The target is a bacterial bifunctional deaminase-reductase C-terminal domain-containing protein from an Actinomycetes bacterium.

Target sequence: MNPTLSPEPLPNEVKVIASLLIDPKGRVRDGVSSRPLSSAEDRQRFLALRALADCIVIGRRTSEAESYANTKVPVVVYSRRTQPITRWDLEIERLQREYGPRIVIEAGPDLLEQLLEEDLIDRLYLTKTSRESNDESSPRLDLRVLDREGAMDLIERIQGSEDLFEVYQRRSLSRR

Starting binder sequence: MSEEEQRRNFREWLKRFLEANFGSSAAQYVEAVRSGASGAKPERERRRDERVAEVFAELLASPPQ

Predicted complex (target, then binder):
Amino acid sequence: MNPTLSPEPLPNEVKVIASLLIDPKGRVRDGVSSRPLSSAEDRQRFLALRALADCIVIGRRTSEAESYANTKVPVVVYSRRTQPITRWDLEIERLQREYGPRIVIEAGPDLLEQLLEEDLIDRLYLTKTSRESNDESSPRLDLRVLDREGAMDLIERIQGSEDLFEVYQRRSLSRR
Amino acid sequence: MSEEEQRRNFREWLKRFLEANFGSSAAQYVEAVRSGASGAKPERERRRDERVAEVFAELLASPPQ
Repeated sequence: MNPTLSPEPLPNEVKVIASLLIDPKGRVRDGVSSRPLSSAEDRQRFLALRALADCIVIGRRTSEAESYANTKVPVVVYSRRTQPITRWDLEIERLQREYGPRIVIEAGPDLLEQLLEEDLIDRLYLTKTSRESNDESSPRLDLRVLDREGAMDLIERIQGSEDLFEVYQRRSLSRR
Repeated sequence: MSEEEQRRNFREWLKRFLEANFGSSAAQYVEAVRSGASGAKPERERRRDERVAEVFAELLASPPQ
């Protein structure tokens, strides 16, 4: 990896950003949260993405496992069981009207896969930790959603001390 | 590459990423926010500045040994 490479600023058209941490098998948590899997470097990346957000979207399980009390960014909680959203494109537009253009999705794999399938994620910031979850019941991100034809391009890969940090961008953003 | 070199490389990349997004060096951004030199801004914008300055300050600090 070239440590002197200057990263580009987020283009204006990159508005809906997802952030997710996975273990080697795609698992996203160990027990009630992702914290046992998250390194200090991953936490820094996580907080940096939140600093760019106008609004953060999380799932109910995450809201129950973690305190967002000190977050100065609006946080919106969704539960597929109690408040299903049938038109996520319209819900994202609503959030952007209310809070601002940049939405950061910190949801689990099920919602993320749905949003990727619907081409609603402009960039995914994916952390692949070397730590292994002991929670066999954890949801898993199916990495094949990133390989489907025409969906996402890997635009950045950075090796950290325990993690591989990848950035995927929706291919339709780069087409003219 | 050693673990410590990898940590320094990642921190530098992340710092540069944010600097590119905000058009300012990390140190200058933190100083401007903490001193109030940015002038009067709407409250939402001031809260964003504070969030960004906190992240920059953490990235500028040495990691624990």

All the structures and binding outcomes we discuss are computational predictions from models of the two proteins together, and none is measured.

## Trial 1

We begin with F10→Q/V55→D. On the binder's first helix, F10 rests against the target's E41, R45, I158 and F165. On its second, V55 meets the target's L47 and A48.

The variant ranks worse than its parent, the best design so far, and has no reliable placement on the target. Polar groups probably suit these largely hydrophobic patches poorly, though we cannot separate the edits.

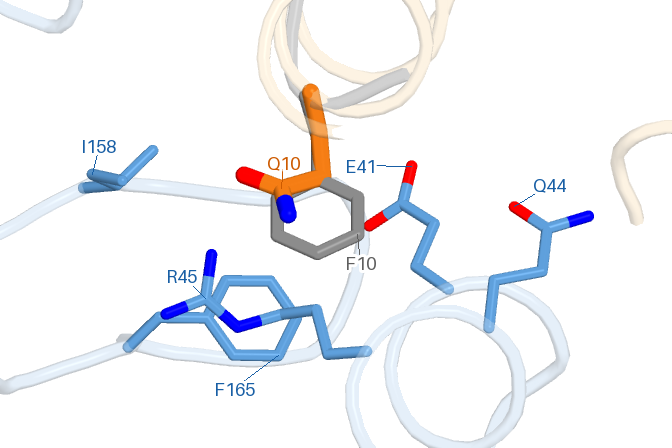
F10→Q near target E41, R45, I158 and F165, with the old side chain gray, the new one orange and target residues blue. Dashes in these pictures mark polar contacts in a single prediction; the description keeps to bonds found in a majority of the models.

## Trial 2

Next comes Q6→F/R7→H/R11→S/V55→G. Q6 lies along the target's Q159 and G160, and R7 reaches its E41 and S161. R11 has no lasting partner, while V55 covers target L47 and A48.

The calculation disfavors this set and cannot place it with confidence. Glycine removes a hydrophobic side chain and tends to loosen helices, making it one plausible cause.

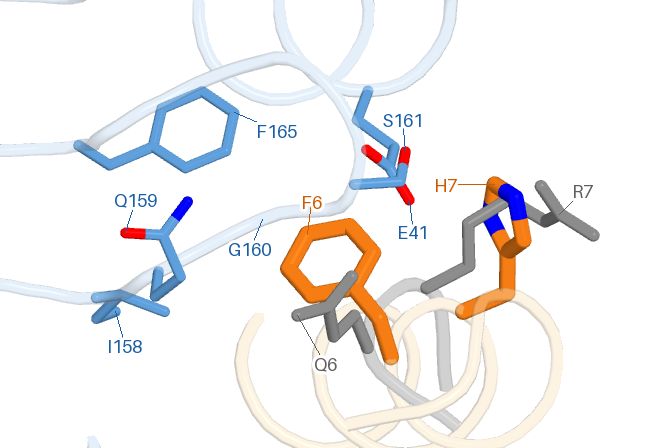
Q6→F and R7→H near target E41 and Q159 to S161.

## Trial 3

L14→K/R16→E/A20→G/N21→K all fall in the first helix. L14 touches the target's Q44, R45 and A48, R16 its P7, and A20 its P9. N21 contacts target P9, L10 and L52, hydrogen bonding to the L10 backbone.

These edits are predicted to destabilize the complex, and the binding mode becomes uncertain. Lysines may be costly to bury against these mostly nonpolar partners.

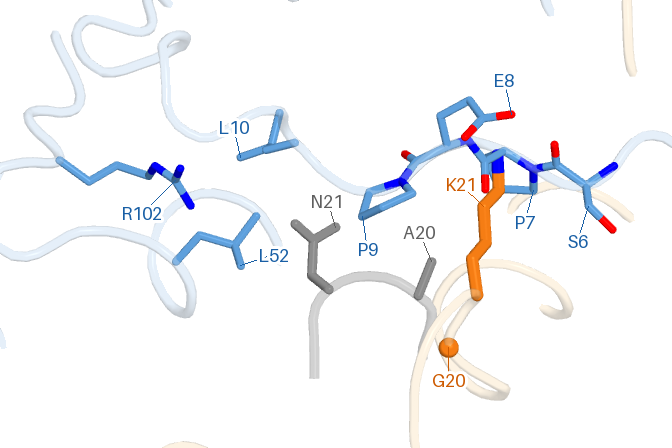
N21→K and A20→G, overlaid on the parent's pose, near target P7, P9, L10 and L52.

## Trial 4

Now take E4→A/N9→Q/A53→G/L59→F. E4 and A53 have no regular partners, N9 grazes the target's P3, and L59 leans on its Q44.

This combination ranks worse, with no dependable docked structure. So little contact is involved that the interface offers no clear explanation, although glycine could weaken the second helix.

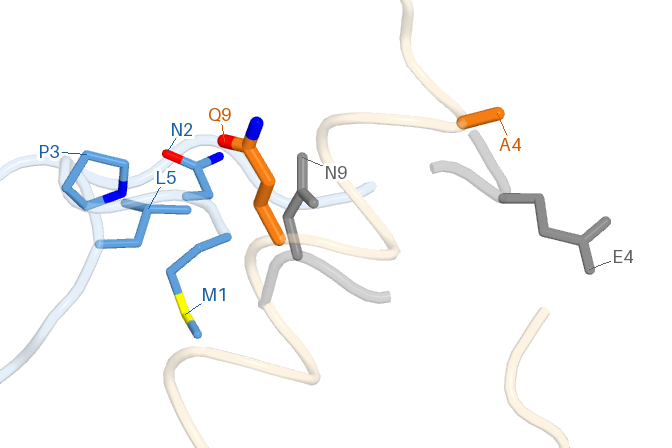
N9→Q and E4→A near target M1, N2, P3 and L5.

## Trial 5

In L14→Q/F17→K, the leucine sits against the target's Q44, R45 and A48, and the phenylalanine among its P7, L10 and L52.

The pair is disfavored, and the model finds no convincing arrangement. The likely reason is that neighboring turns of the first helix both lose their hydrophobic surface.

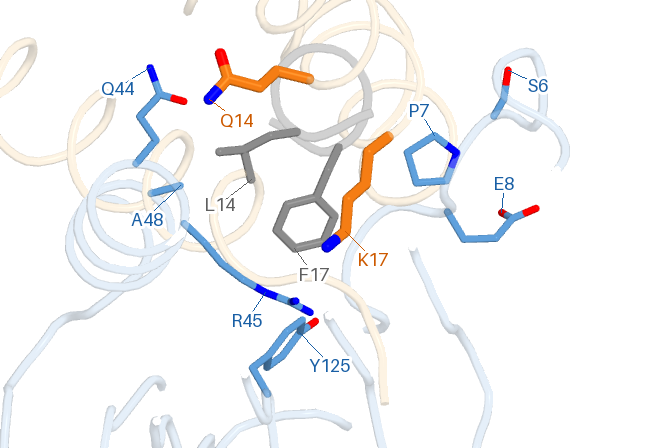
F17→K and L14→Q, overlaid on the parent's pose, near target P7, Q44, R45 and A48.

## Trial 6

Consider Q6→R/N21→Q. Q6 borders the target's Q159 and G160. N21 touches its P9, L10 and L52 and bonds to the L10 backbone.

The result ranks far better and becomes the parent. R6 adds a hydrogen bond to the target's G160 backbone. Q21 keeps the L10 bond while giving up P9 and L52, and binder F17 gains target L49. Arginine's reach and hydrogen bond donors plausibly suit the exposed loop, but the credit belongs to the pair.

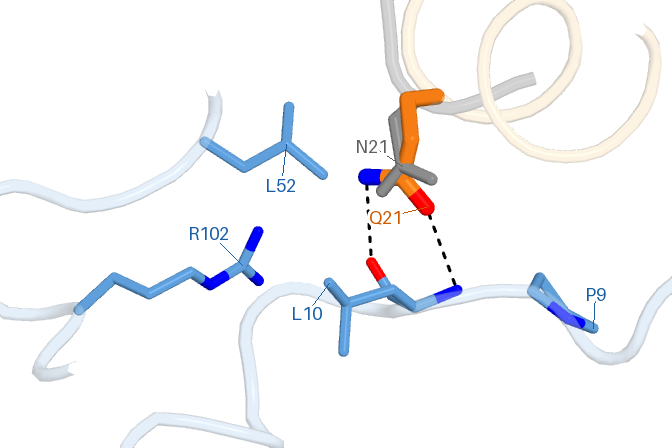
N21→Q near target P9, L10, L52 and R102.

## Trial 7

We turn to E3→R/N9→Q/G23→L/P42→V. E3 touches the target's S161 and N9 its L5. Neither G23 nor P42 holds a steady contact.

The calculation favors these edits, and all carry forward. R3 hydrogen bonds to the target's S161 backbone, Q9 only brushes its P3, and L23 and V42 stay off the interface. A positive charge may suit a loop bearing target E162, while replacing glycine and proline may steady the binder's helices.

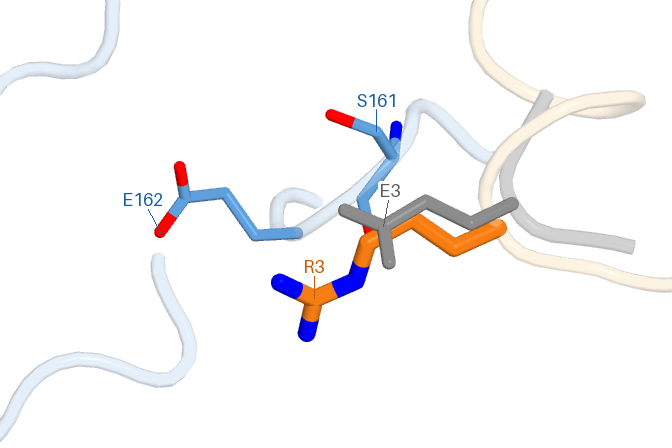
E3→R near target S161 and E162.

## Trial 8

With Q9→R/R44→H, we change a glutamine that skims the target's P3 and a second-helix arginine that touches its G100 and forms a salt bridge with its D54.

The variant ranks worse. R9 gains a hydrogen bond to target T4, and H44 trades the salt bridge for a hydrogen bond to D54. Losing the charge pairing might matter, but these edits together cannot establish that.

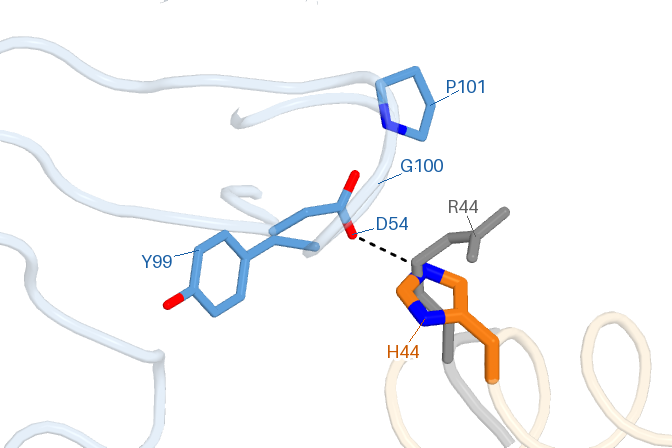
R44→H near target D54 and Y99 to P101.

## Trial 9

Here is L14→F/R44→M/L59→V. In this parent, L14 contacts the target's Q44, L59 scarcely reaches that same residue, and R44 engages target D54 and G100.

A large destabilization of the complex is predicted. F14 spreads across target Q44, R45 and A48, V59 meets Q44, and M44 loses the salt bridge. Binder L18 also loses target A48, so the bulky ring may be displacing a useful neighbor.

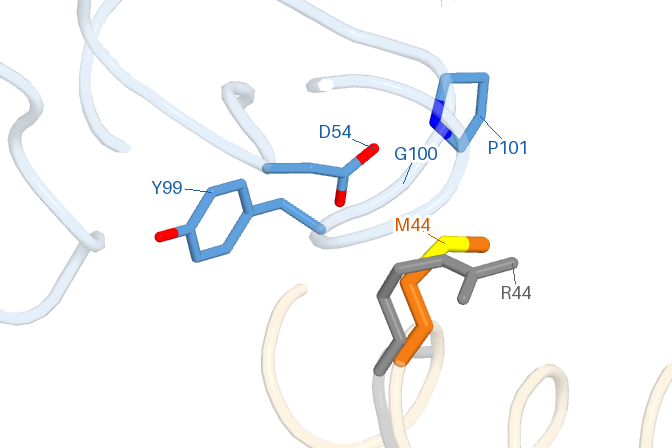
R44→M near target D54, Y99 and G100.

## Trial 10

The edits are S24→Q/R44→V/D49→F. S24 sits by the target's P9, R44 pairs with its D54, and D49 has no stable partner.

This set is predicted to stabilize the complex, giving us a new parent. Q24 extends to target L10 and hydrogen bonds to its backbone, probably helped by its greater length. V44 makes only glancing contact, and F49 has no steady contact. Binder R51 now forms a salt bridge with target D54, which may explain why the arginine at 44 can be spared.

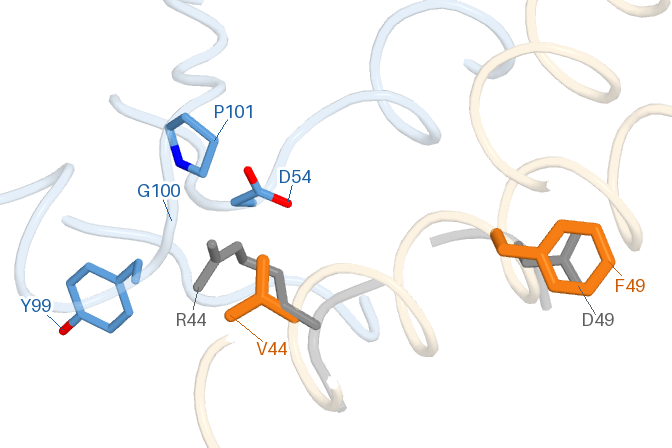
R44→V and D49→F, with target D54 and Y99 to P101.

## Trial 11

Next is R6→Q/F10→T. R6 lies along the target's Q159 and G160, bonding to the backbone of G160 and S161. F10 contacts target E41 and F165.

The calculation disfavors the pair. Q6 stays beside the loop without those hydrogen bonds, and T10 keeps E41 but loses F165. Both side chains may simply be too short.

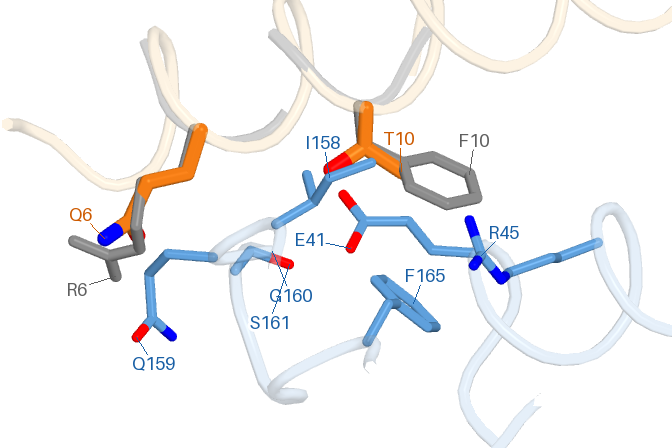
R6→Q and F10→T near target E41, G160, S161 and F165.

## Trial 12

F10→G/W13→Y changes two aromatic residues. F10 meets the target's E41 and F165, while W13 lies against its R45, E156 and I158 and hydrogen bonds to E156.

This design ranks far worse. Y13 preserves the tryptophan's partners and hydrogen bond, whereas G10 hardly touches the target. Suspicion therefore falls on the missing phenylalanine and glycine's poor helix propensity, without clearing tyrosine.

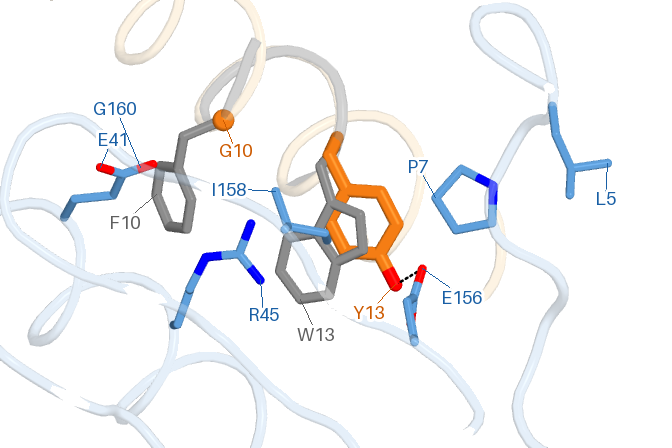
W13→Y and F10→G near target E41, R45, E156 and I158.

## Trial 13

Now we have R6→K/R7→Q/L14→F/V52→L. R6 bonds to the target's G160 and S161 backbone, and R7 brushes its E41 and S161. L14 touches target Q44, and V52 target A51.

The set is disfavored. K6 keeps the charge but loses the hydrogen bonds, suggesting that arginine's shape matters. Q7 touches target S161, and the binder's enlarged F14 and L52 reach more of the target. However, binder F17, L18 and V55 each lose a hydrophobic contact, possibly through crowding.

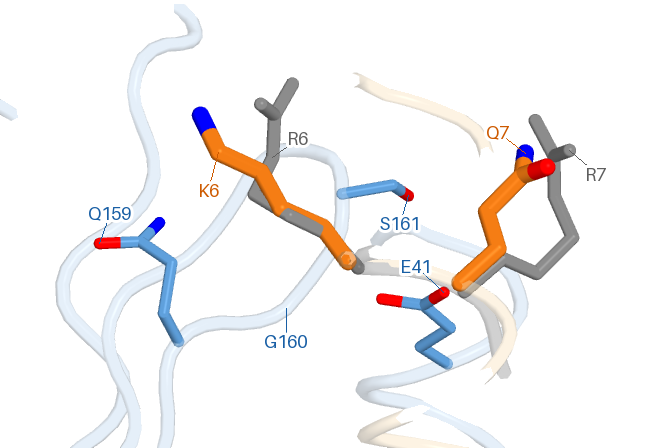
R6→K and R7→Q near target E41 and Q159 to S161.

## Trial 14

In R6→E/F10→I/V44→Q, the arginine holds the target's G160 and S161 backbone, the phenylalanine covers its E41 and F165, and the valine grazes its D54 and Y99 to P101.

The complex is predicted to be much less stable. I10 keeps the ring's partners and adds others, and binder Q44 bonds to the target's Y99 backbone. Glutamate at position 6 cannot donate arginine's hydrogen bonds and brings negative charge toward an acidic region, which may outweigh those gains.

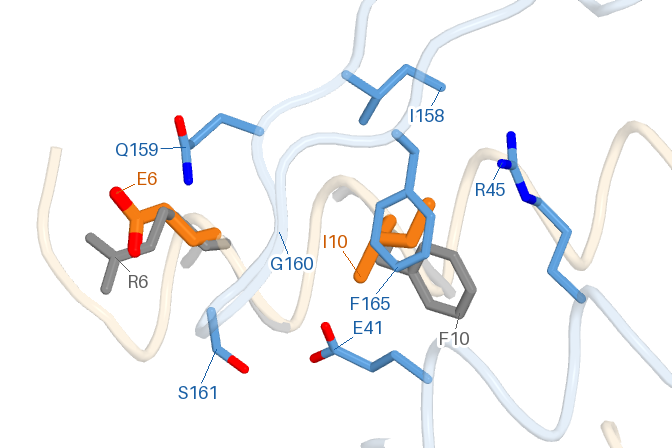
F10→I and R6→E near target E41, I158, G160 and F165.

## Trial 15

Take R6→H/R16→A/R51→W. R6 bonds to the target's G160 and S161, and R16 touches its P7. R51 contacts target V73, bonds to the A51 and A53 backbone, and forms a salt bridge with D54.

The edits rank worse. A16 still reaches target P7, and W51 lies against target R50, A51 and T71 to V73. But the polar bonds at binder positions 6 and 51 are gone, and broader packing apparently fails to compensate.

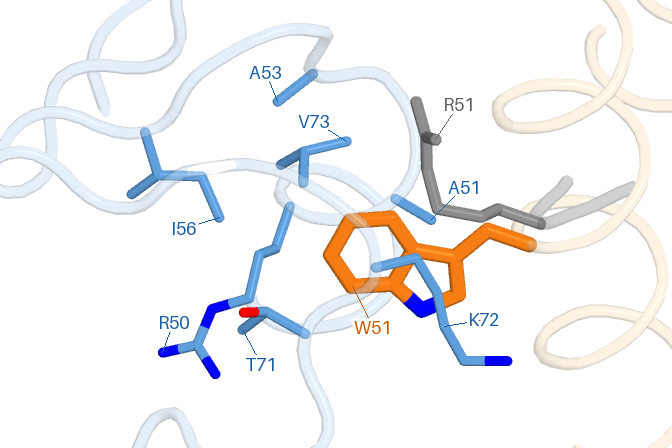
R51→W near target R50, A51, A53 and T71 to V73.

## Trial 16

R6→L/L18→F replaces the arginine bonded to the target's G160 and S161, and a leucine resting on its A48.

The calculation disfavors this variant. L6 touches the loop but cannot hydrogen bond through its side chain, a likely cost. F18 adds target L52, while binder V55 loses target A51.

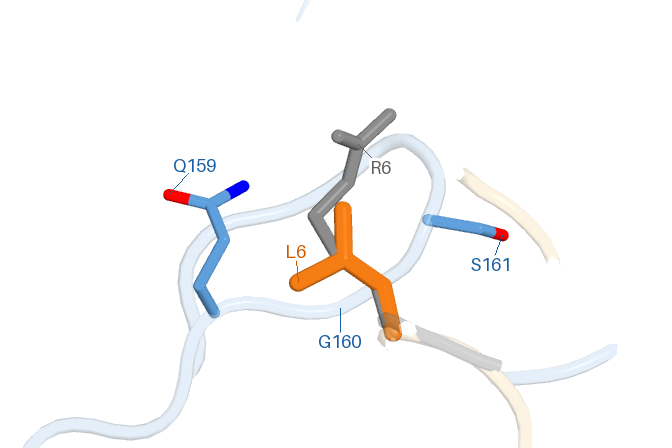
R6→L near target Q159, G160 and S161.

## What this target wants

The best design comes from trial 10 and includes the edits of trials 6 and 7. It ranks far better than the start, with a confidently modelled interface.

Final binder sequence: MSREERRRQFREWLKRFLEAQFLQSAAQYVEAVRSGASGAKVEVERRRFERVAEVFAELLASPPQ

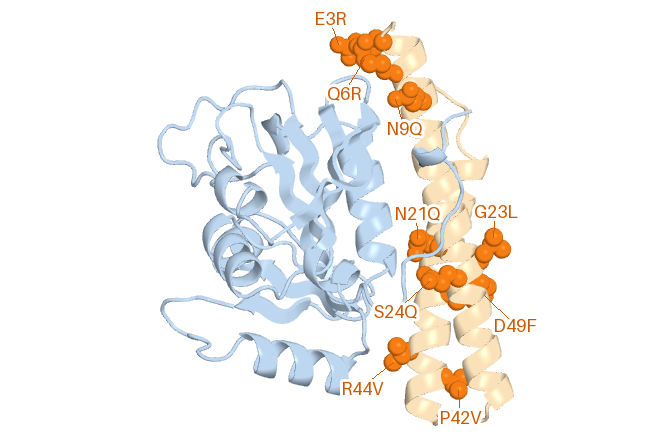
The final complex, with the target pale blue, the binder pale orange and side chains that differ from the start as orange spheres.

The predictions favor a hydrophobic center. Binder F10 and W13 cover the target's F165 and I158, while L14, F17, L18, V52 and V55 line its helix from Q44 to L52.

Around that center, they favor long polar side chains that reach exposed backbone: R3 and R6 at the target's G160–S161 loop, Q24 at its L10, and R51 at its A51 and A53. Binder R48 and R51 pair with target D54, and binder E54 with target K72.

Because edits always came in groups, advice on single positions remains inference. Still, the calculations argue against replacing binder R6 or F10, putting polar residues or glycine in the hydrophobic center, or enlarging L14 and L18. Extra contacts were repeatedly not enough when existing backbone hydrogen bonds or neighboring packing were lost.